# Minibinder replacements against a Salibacter DUF1569 protein

The target is a DUF1569 domain-containing protein from Salibacter.

Target sequence: MTVDIHNKRKKAIDQLRSLSESAKPVFGIMTPQHMIEHLGETIIMSNGKVELPLMVEESNARATKEKIIDGEAPIPKGVVQPGSDRKLKELRFKSLKEAIDKLEKGLEAFDDYFINNPNSKPMHPIMGNLNHSEWIVFHNKHFKHHFEQFELLK

Starting binder: MTIEEIADKLFKIYARMVNGEEYEEAKKEAEEIFRKLDAETFYKVLYRLSKKMEEASPEEKKKIYKVGVDVLGDELMSNF

Predicted structure:
């Protein structure tokens, strides 16, 4: 099962809108709203709003990109265990619905950015510079990761 | 706190981790700082922090990157 935020965006958004606010993750500690706000923050990395540095060595970035973007490796699952004292970020929006609306607008801004800057290669802090199609691959895998977290691909 | 002050504090925490000084406590301290930042501030802090890391020797930079990934790996790879 895959997620296609570029060609099947409405389906992906409709699946997110089906979440109960109280749905429990099958791994990690995020609530649905924390997860959706996290997806939106990740979209910001690719829509021209921010400039990011590489935060790993270049050789490690190339290796990770080869595995996940050029290859078939999934986004790794997290190591935060249930019962960890790790705390979640504060929520930015008043409701799950508002968070999903903002994520949808963020995806529209991502499209507009690459329409106006088709040769841009925004920096992914772990994988290096990614072009438009490579960012779509990343976002598809990233959405799939979190859809699996909340069993949205059954 | 300003972006510069936050980045400077994080860089000092990373230095403690590199030296093995109360590693798990220092890691939690860094995580708490990042947890409280909104997205725009978080990205600006990362940029400033990366500039501080670039000033280190190549050998020290490798160590700093390693502890930085330990603090931020899940956040940047979306593994929560």
């Amino acid at each position: 099962m895959t997620v296609d935020i570029h060609n099947k965006r409405k389906k992906a958004i409709d699946q997110l809108r089906s979440l109960s606010e109280s749905a429990k993750p099958v791994f990690g500690i995020m609530t649905p709203q924390h997860m959706i706000e996290h997806l939106g923050e990740t979209i910001i990395m690719s829509n021209g709003k921010v400039e990011l540095p590489l935060m790993v060595e270049e050789s490690n970035a190339r290796a990770t990109k080869e595995k996940i973007i050029d290859g078939e490796a999934p986004i790794p699952k997290g190591v935060v265990q249930p019962g960890s004292d790790r705390k979640l970020k504060e929520l930015r929006f008043k409701s799950l619905k508002e968070a999903i609306d903002k994520l949808e607008k963020g995806l529209e801004a991502f499209d507009d950015y690459f329409i106006n800057n088709p040769n841009s290669k925004p920096m992914h802090p772990i994988m290096g510079n990614l072009n438009h199609s490579e960012w779509i691959v990343f976002h598809n895998k990233h959405f799939k990761h979190h859809f699996e977290q909340f069993e949205l691909l059954k | 706190m300003t972006i510069e002050e936050i980045a400077d504090k994080l860089f000092k925490i990373y230095a403690r981790m590199v030296n093995g000084e109360e590693y798990e406590e220092a890691k939690k301290e860094a995580e708490e700082i990042f947890r409280k930042l909104d997205a725009e501030t978080f990205y600006k802090v990362l940029y400033r922090l990366s500039k501080k890391m670039e000033e280190a020797s190549p050998e020290e930079k490798k160590k700093i990157y390693k502890v930085g990934v330990d603090v931020l790996g899940d956040e940047l790879m979306s593994n929560f």

All structures and binding outcomes here are computed, not measured.

## Y43W+M53L+S78Y

This mutant is predicted to bind about as well as the starting design, our first reference. Binder Trp43 keeps tyrosine's contacts with target Glu41, Ile44, Met45, Val50 and Leu52, and adds Pro125. Binder Leu53 loses target Met55, and Tyr78 loses serine's hydrogen bonds to the target's histidines. Gains may offset losses; the reference stays.

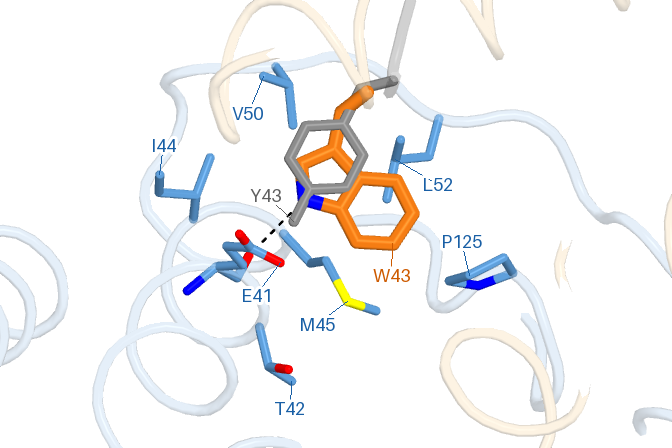
Y43W, with the old side chain gray, the new one orange, and target residues including Ile44, Met45 and Pro125 blue. Dashes in these pictures mark polar contacts in a single prediction; the text follows the consensus of the predictions, so the two can differ.

## Y43Q+S78D+F80D

These replacements yield a binder expected to grip less firmly than the reference. No reliable pose emerges, so the new contacts are unknown. Polar side chains probably substitute poorly for binder Tyr43, on its hydrophobic patch, and Phe80, against target Met30, Val80 and Arg86.

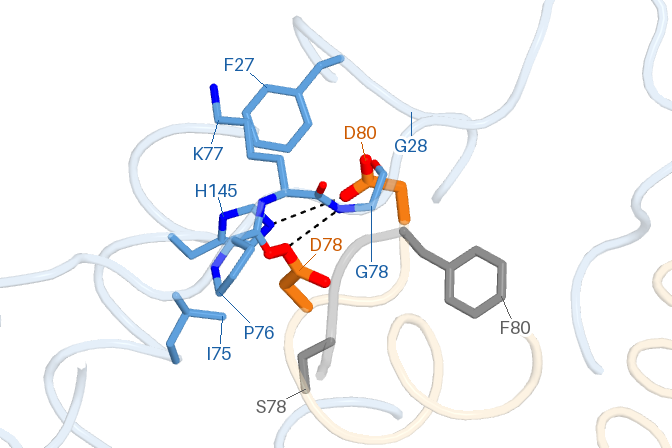
F80D and S78D near target Ile75, Pro76, Lys77 and His145.

## E31K+Y47M

Predicted affinity shows no real departure from the reference. Binder Lys31 gives up glutamate's salt bridge to target Arg86, while Met47 extends tyrosine's Pro53 contact to target Glu51 and Leu52. Either the bridge matters little or the extra packing compensates.

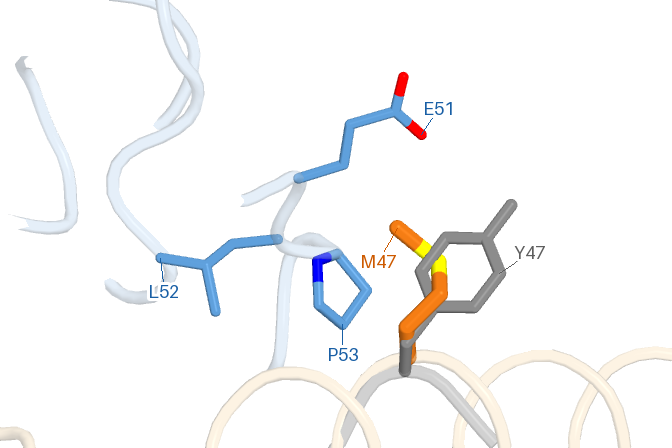
Y47M beside target Glu51, Leu52 and Pro53.

## L46K+Y65E

With this pair, predicted affinity falls sharply, and the model cannot place the binder with confidence. In the reference, binder Leu46 rests on target Pro53, and Tyr65 on Met55, Val56 and Glu57. Charges likely suit this largely greasy stretch poorly, and binder Glu65 could repel target Glu57.

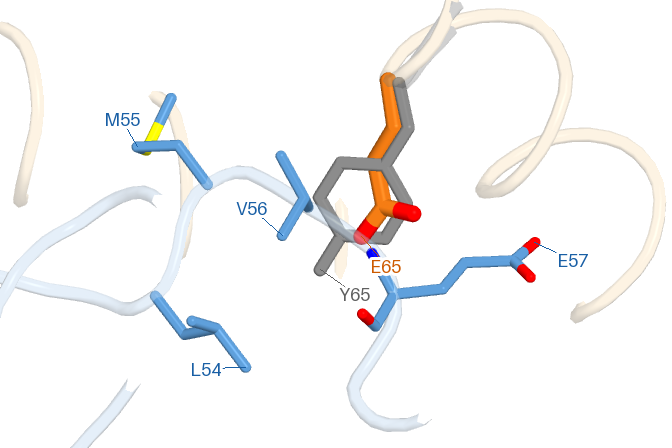
Y65E laid onto the reference pose, by target Met55, Val56 and Glu57.

## A39L+Y43W+S50T

This mutant is modelled as a far worse binder, with no dependable pose. Binder Trp43 was tolerated earlier, so suspicion falls on the other replacements or the combination. Binder Ala39 and Ser50 sit against target Glu41 and Pro53, respectively, where larger side chains may not fit.

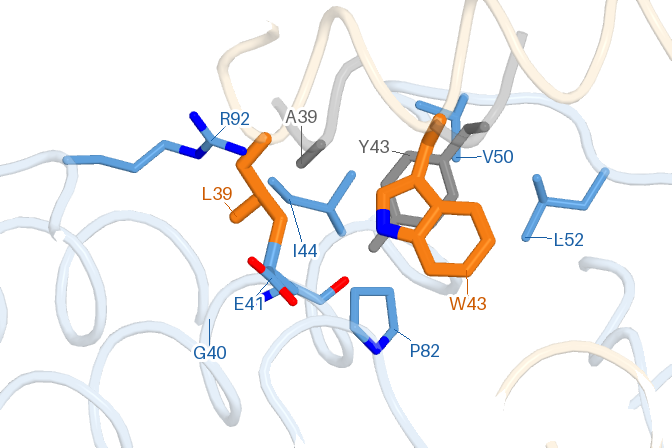
Y43W and A39L near target Glu41, Ile44, Val50 and Leu52.

## S50E+M77L+S78A

The resulting binder is expected to hold on much less firmly, and its placement is uncertain. Binder Glu50 puts a charge where serine met target Pro53, Leu77 reshapes the side chain that met Ile126 and Met127, and Ala78 removes a hydroxyl that bonded to His38 and His142. Any could contribute.

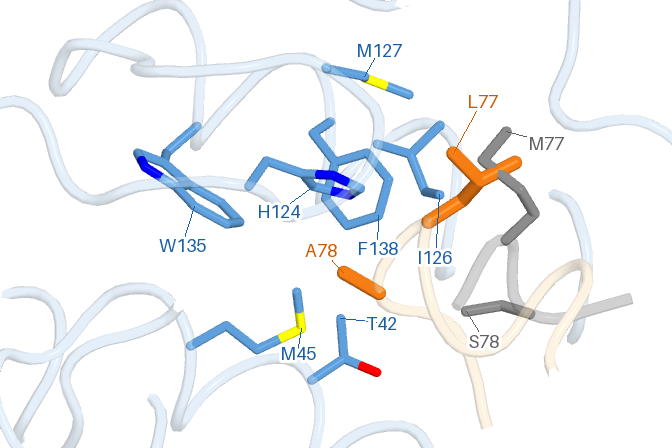
S78A and M77L laid onto the reference pose, near target Ile126, Met127 and Phe138.

## S78G+F80H

Predicted affinity improves greatly, making this the new reference. In the binder's tail, Gly78 lacks serine's side-chain bonds but hydrogen bonds through its backbone to target His142 and His146. Binder His80 keeps target Met30 and Gln149, leaves Val80 and Arg86, and adds a backbone bond to His145. Glycine's flexibility may help the tail settle among the histidines, though neither replacement is tested alone.

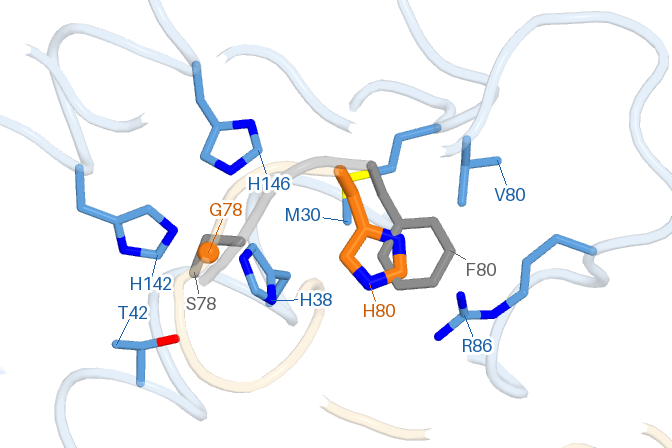
F80H and S78G with target Met30, His38, His142 and His146.

## E54K+M77F

Here affinity will probably decrease. Binder Phe77 trades target Ile126 for Ile75, Pro76 and Phe138, keeps Met127, and makes backbone bonds to three histidines. Binder position 54 makes no lasting contact before or after. The contacts don't explain the decline, and the reference stays.

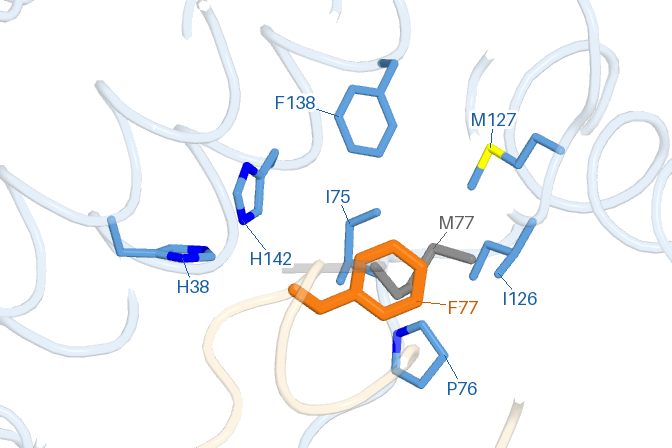
M77F among target Ile75, Pro76, Met127 and Phe138.

## G68S+V69F+M77F

This mutant is predicted to be a better binder and becomes the reference, in a shifted pose. Binder Ser68 bonds to the backbone of target Met55, where glycine made no steady contact. Binder Phe69 lies against target Val56, Asn60 and Ile126, whereas valine only grazed the surface. Binder Phe77 now reaches target Ile75, Pro76 and Phe138 while keeping both Ile126 and Met127. Given the previous mutant, its value seems to depend on the accompanying replacements.

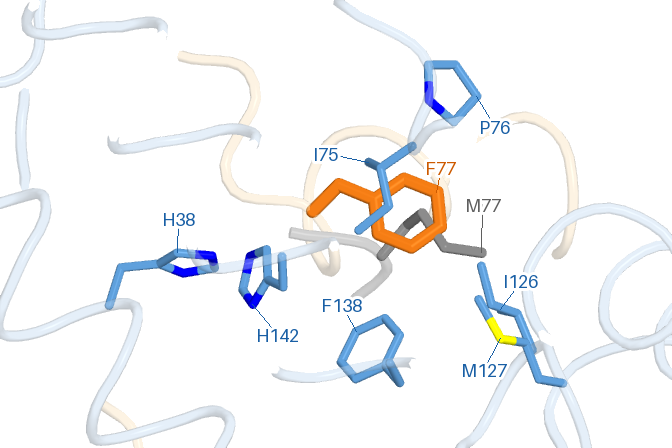
M77F with target Ile75, Ile126, Met127 and Phe138.

## F77M+G78S+H80F

Restoring these starting residues gives a much weaker predicted grip. Binder Met77 only brushes the pocket phenylalanine filled. Ser78 still touches the target's histidines, but binder Phe80 swings to target Val80 and Arg86, abandoning Met30 and a backbone bond to Ile29. Binder Ser68 and Phe69 apparently cannot compensate.

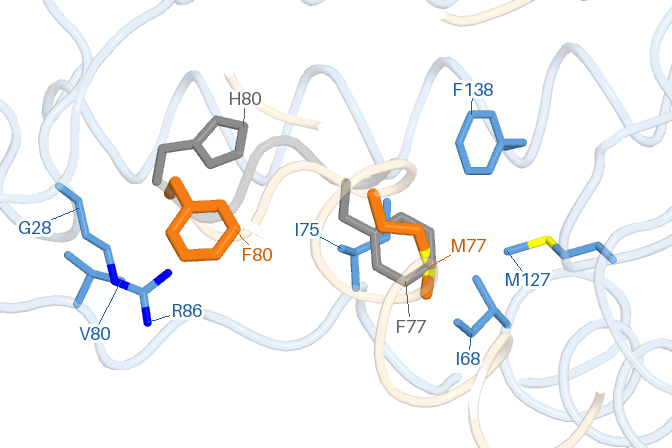
F77M and H80F near target Ile75, Val80, Arg86 and Phe138.

## E31Q+L37A+F69Y

Computed affinity is essentially unchanged, so the reference stays. Binder Gln31 hydrogen bonds to target Arg86, which glutamate scarcely reached, while Ala37 loses a backbone bond to Lys89. Binder Tyr69 retains target Val56 and Ile126 and exchanges Asn60 for a bond to Thr64, suggesting either ring serves.

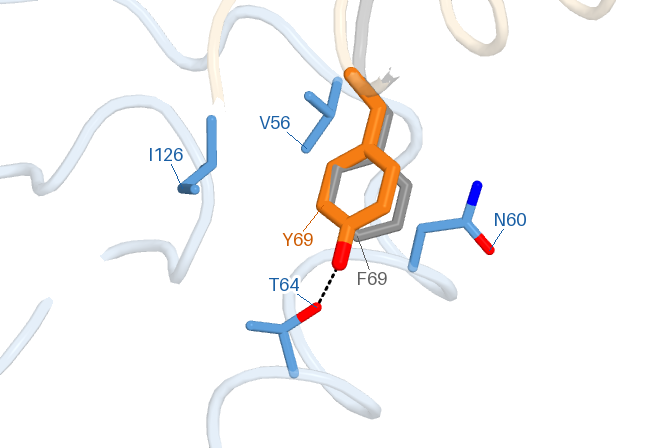
F69Y with target Val56, Asn60, Thr64 and Ile126.

## E32Q+F42L+Y43F

Affinity will probably stay put, and these replacements are not kept. Binder Gln32 removes a like charge near target Asp85, and Leu42 loses a marginal touch on Met45. Binder Phe43 drops the bond to target Glu41's backbone but keeps the hydrophobic packing, so the ring seems more important than the hydroxyl.

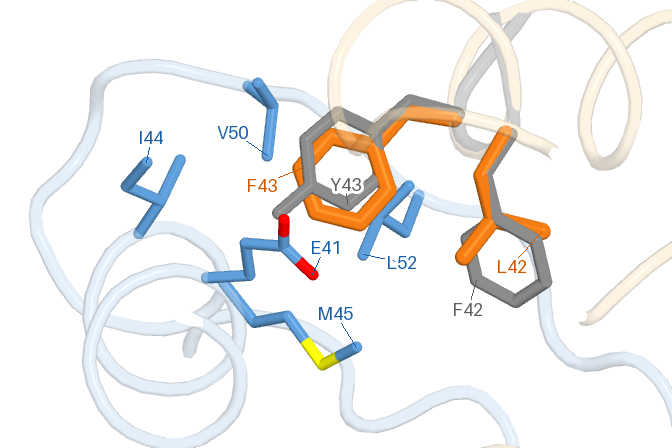
Y43F and F42L by target Glu41, Ile44, Met45 and Leu52.

## L46Q+L76W

This mutant is modelled as a far poorer binder. Binder Gln46 keeps target Met55 but loses Pro53. Binder Trp76 adds Met55 to leucine's target partners Met45, Pro125 and Ile126, yet binder Leu49 and Ser68 both lose their hold on Met55. The bulky ring may crowd this area, or the polar glutamine may weaken its packing.

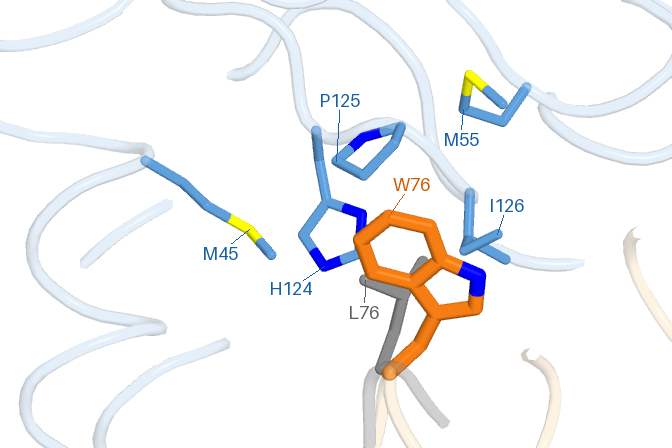
L76W against target Met45, Met55, Pro125 and Ile126.

## L76I+G78Y

These replacements are expected to loosen the grip. Binder Ile76 touches the same residues as leucine. Binder Tyr78 lies along target Ile75 to Gly78 and His145, but glycine's backbone bond to His38 disappears, as do bonds from binder Phe77 and Asn79. Tyr78 was tolerated in place of serine, but here it plausibly disturbs the arrangement glycine allows.

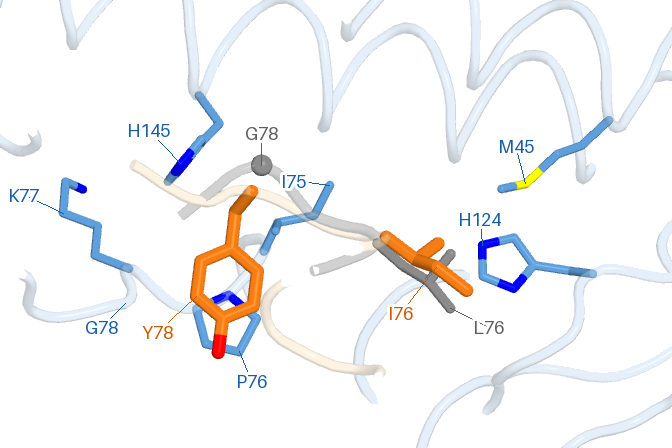
L76I and G78Y near target Met45, Ile75, Pro76 and His145.

## F69V+F77M

Predicted affinity declines steeply, and the pose shifts. Binder Val69 hardly reaches the target, while Met77 touches target Ile68, Ile126 and Met127 but loses Ile75, Pro76, Phe138 and the histidine bonds. Binder Ser68 remains, so the earlier gain appears to need one or both rings.

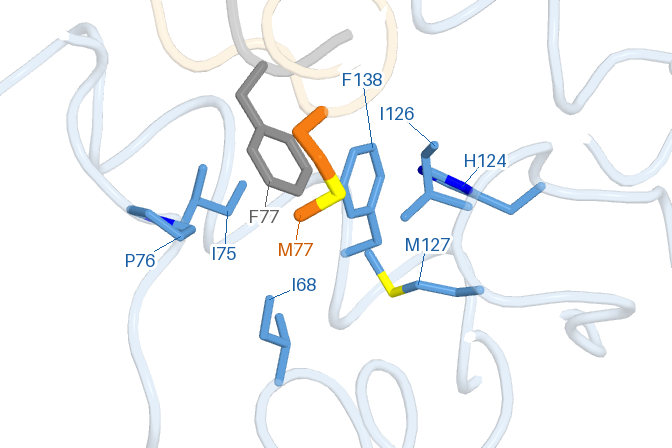
F77M among target Ile68, Ile126, Met127 and Phe138.

## V18A+Y47K

With this pair, affinity will probably increase, and it becomes the reference. Binder Lys47 hydrogen bonds to the backbone of target Glu51, whereas tyrosine only skimmed Pro53. Lysine's reach and charge plausibly suit this acidic edge. Binder position 18 has no steady target contact either way, though an indirect effect is possible.

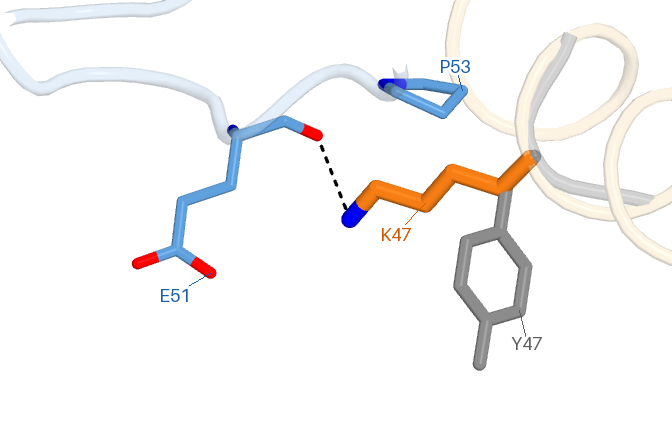
Y47K beside target Glu51 and Pro53.

## The best design

That last mutant is the best overall, predicted to bind far better than the start, with a confidently modelled interface. It carries V18A+Y47K+G68S+V69F+M77F+S78G+F80H.

Final binder: MTIEEIADKLFKIYARMANGEEYEEAKKEAEEIFRKLDAETFYKVLKRLSKKMEEASPEEKKKIYKVSFDVLGDELFGNH

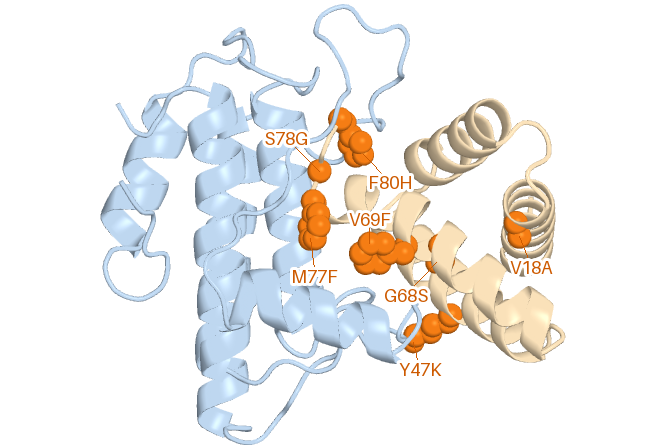
The final complex, with the target pale blue, the binder pale orange, and side chains changed from the start as orange spheres.

## What the target wants

Most replacements were tested in groups, so individual preferences are inferences. The predictions favor a binder tail whose backbone bonds to target His38, His142 and His146, with flexible Gly78 and with His80 against target Met30. They also favor aromatic rings together at binder 69 and 77: phenylalanine or tyrosine by target Val56, and phenylalanine in the pocket around Ile75, Met127 and Phe138.

Binder 43 suits an aromatic ring over target Ile44, Met45, Val50 and Leu52. Keep binder Leu46 and Tyr65 against target Met55, and Leu76 against Met45, Pro125 and Ile126. Binder Lys47 and Ser68 add bonds to the target's backbone, while positions 31 and 32 look forgiving.

The predictions argue against polar or charged residues at binder 43, 46 and 65, extra bulk at 39, 50 and 76, and replacing Gly78. More contacts do not guarantee better predicted binding, especially when neighbouring hydrogen bonds are lost.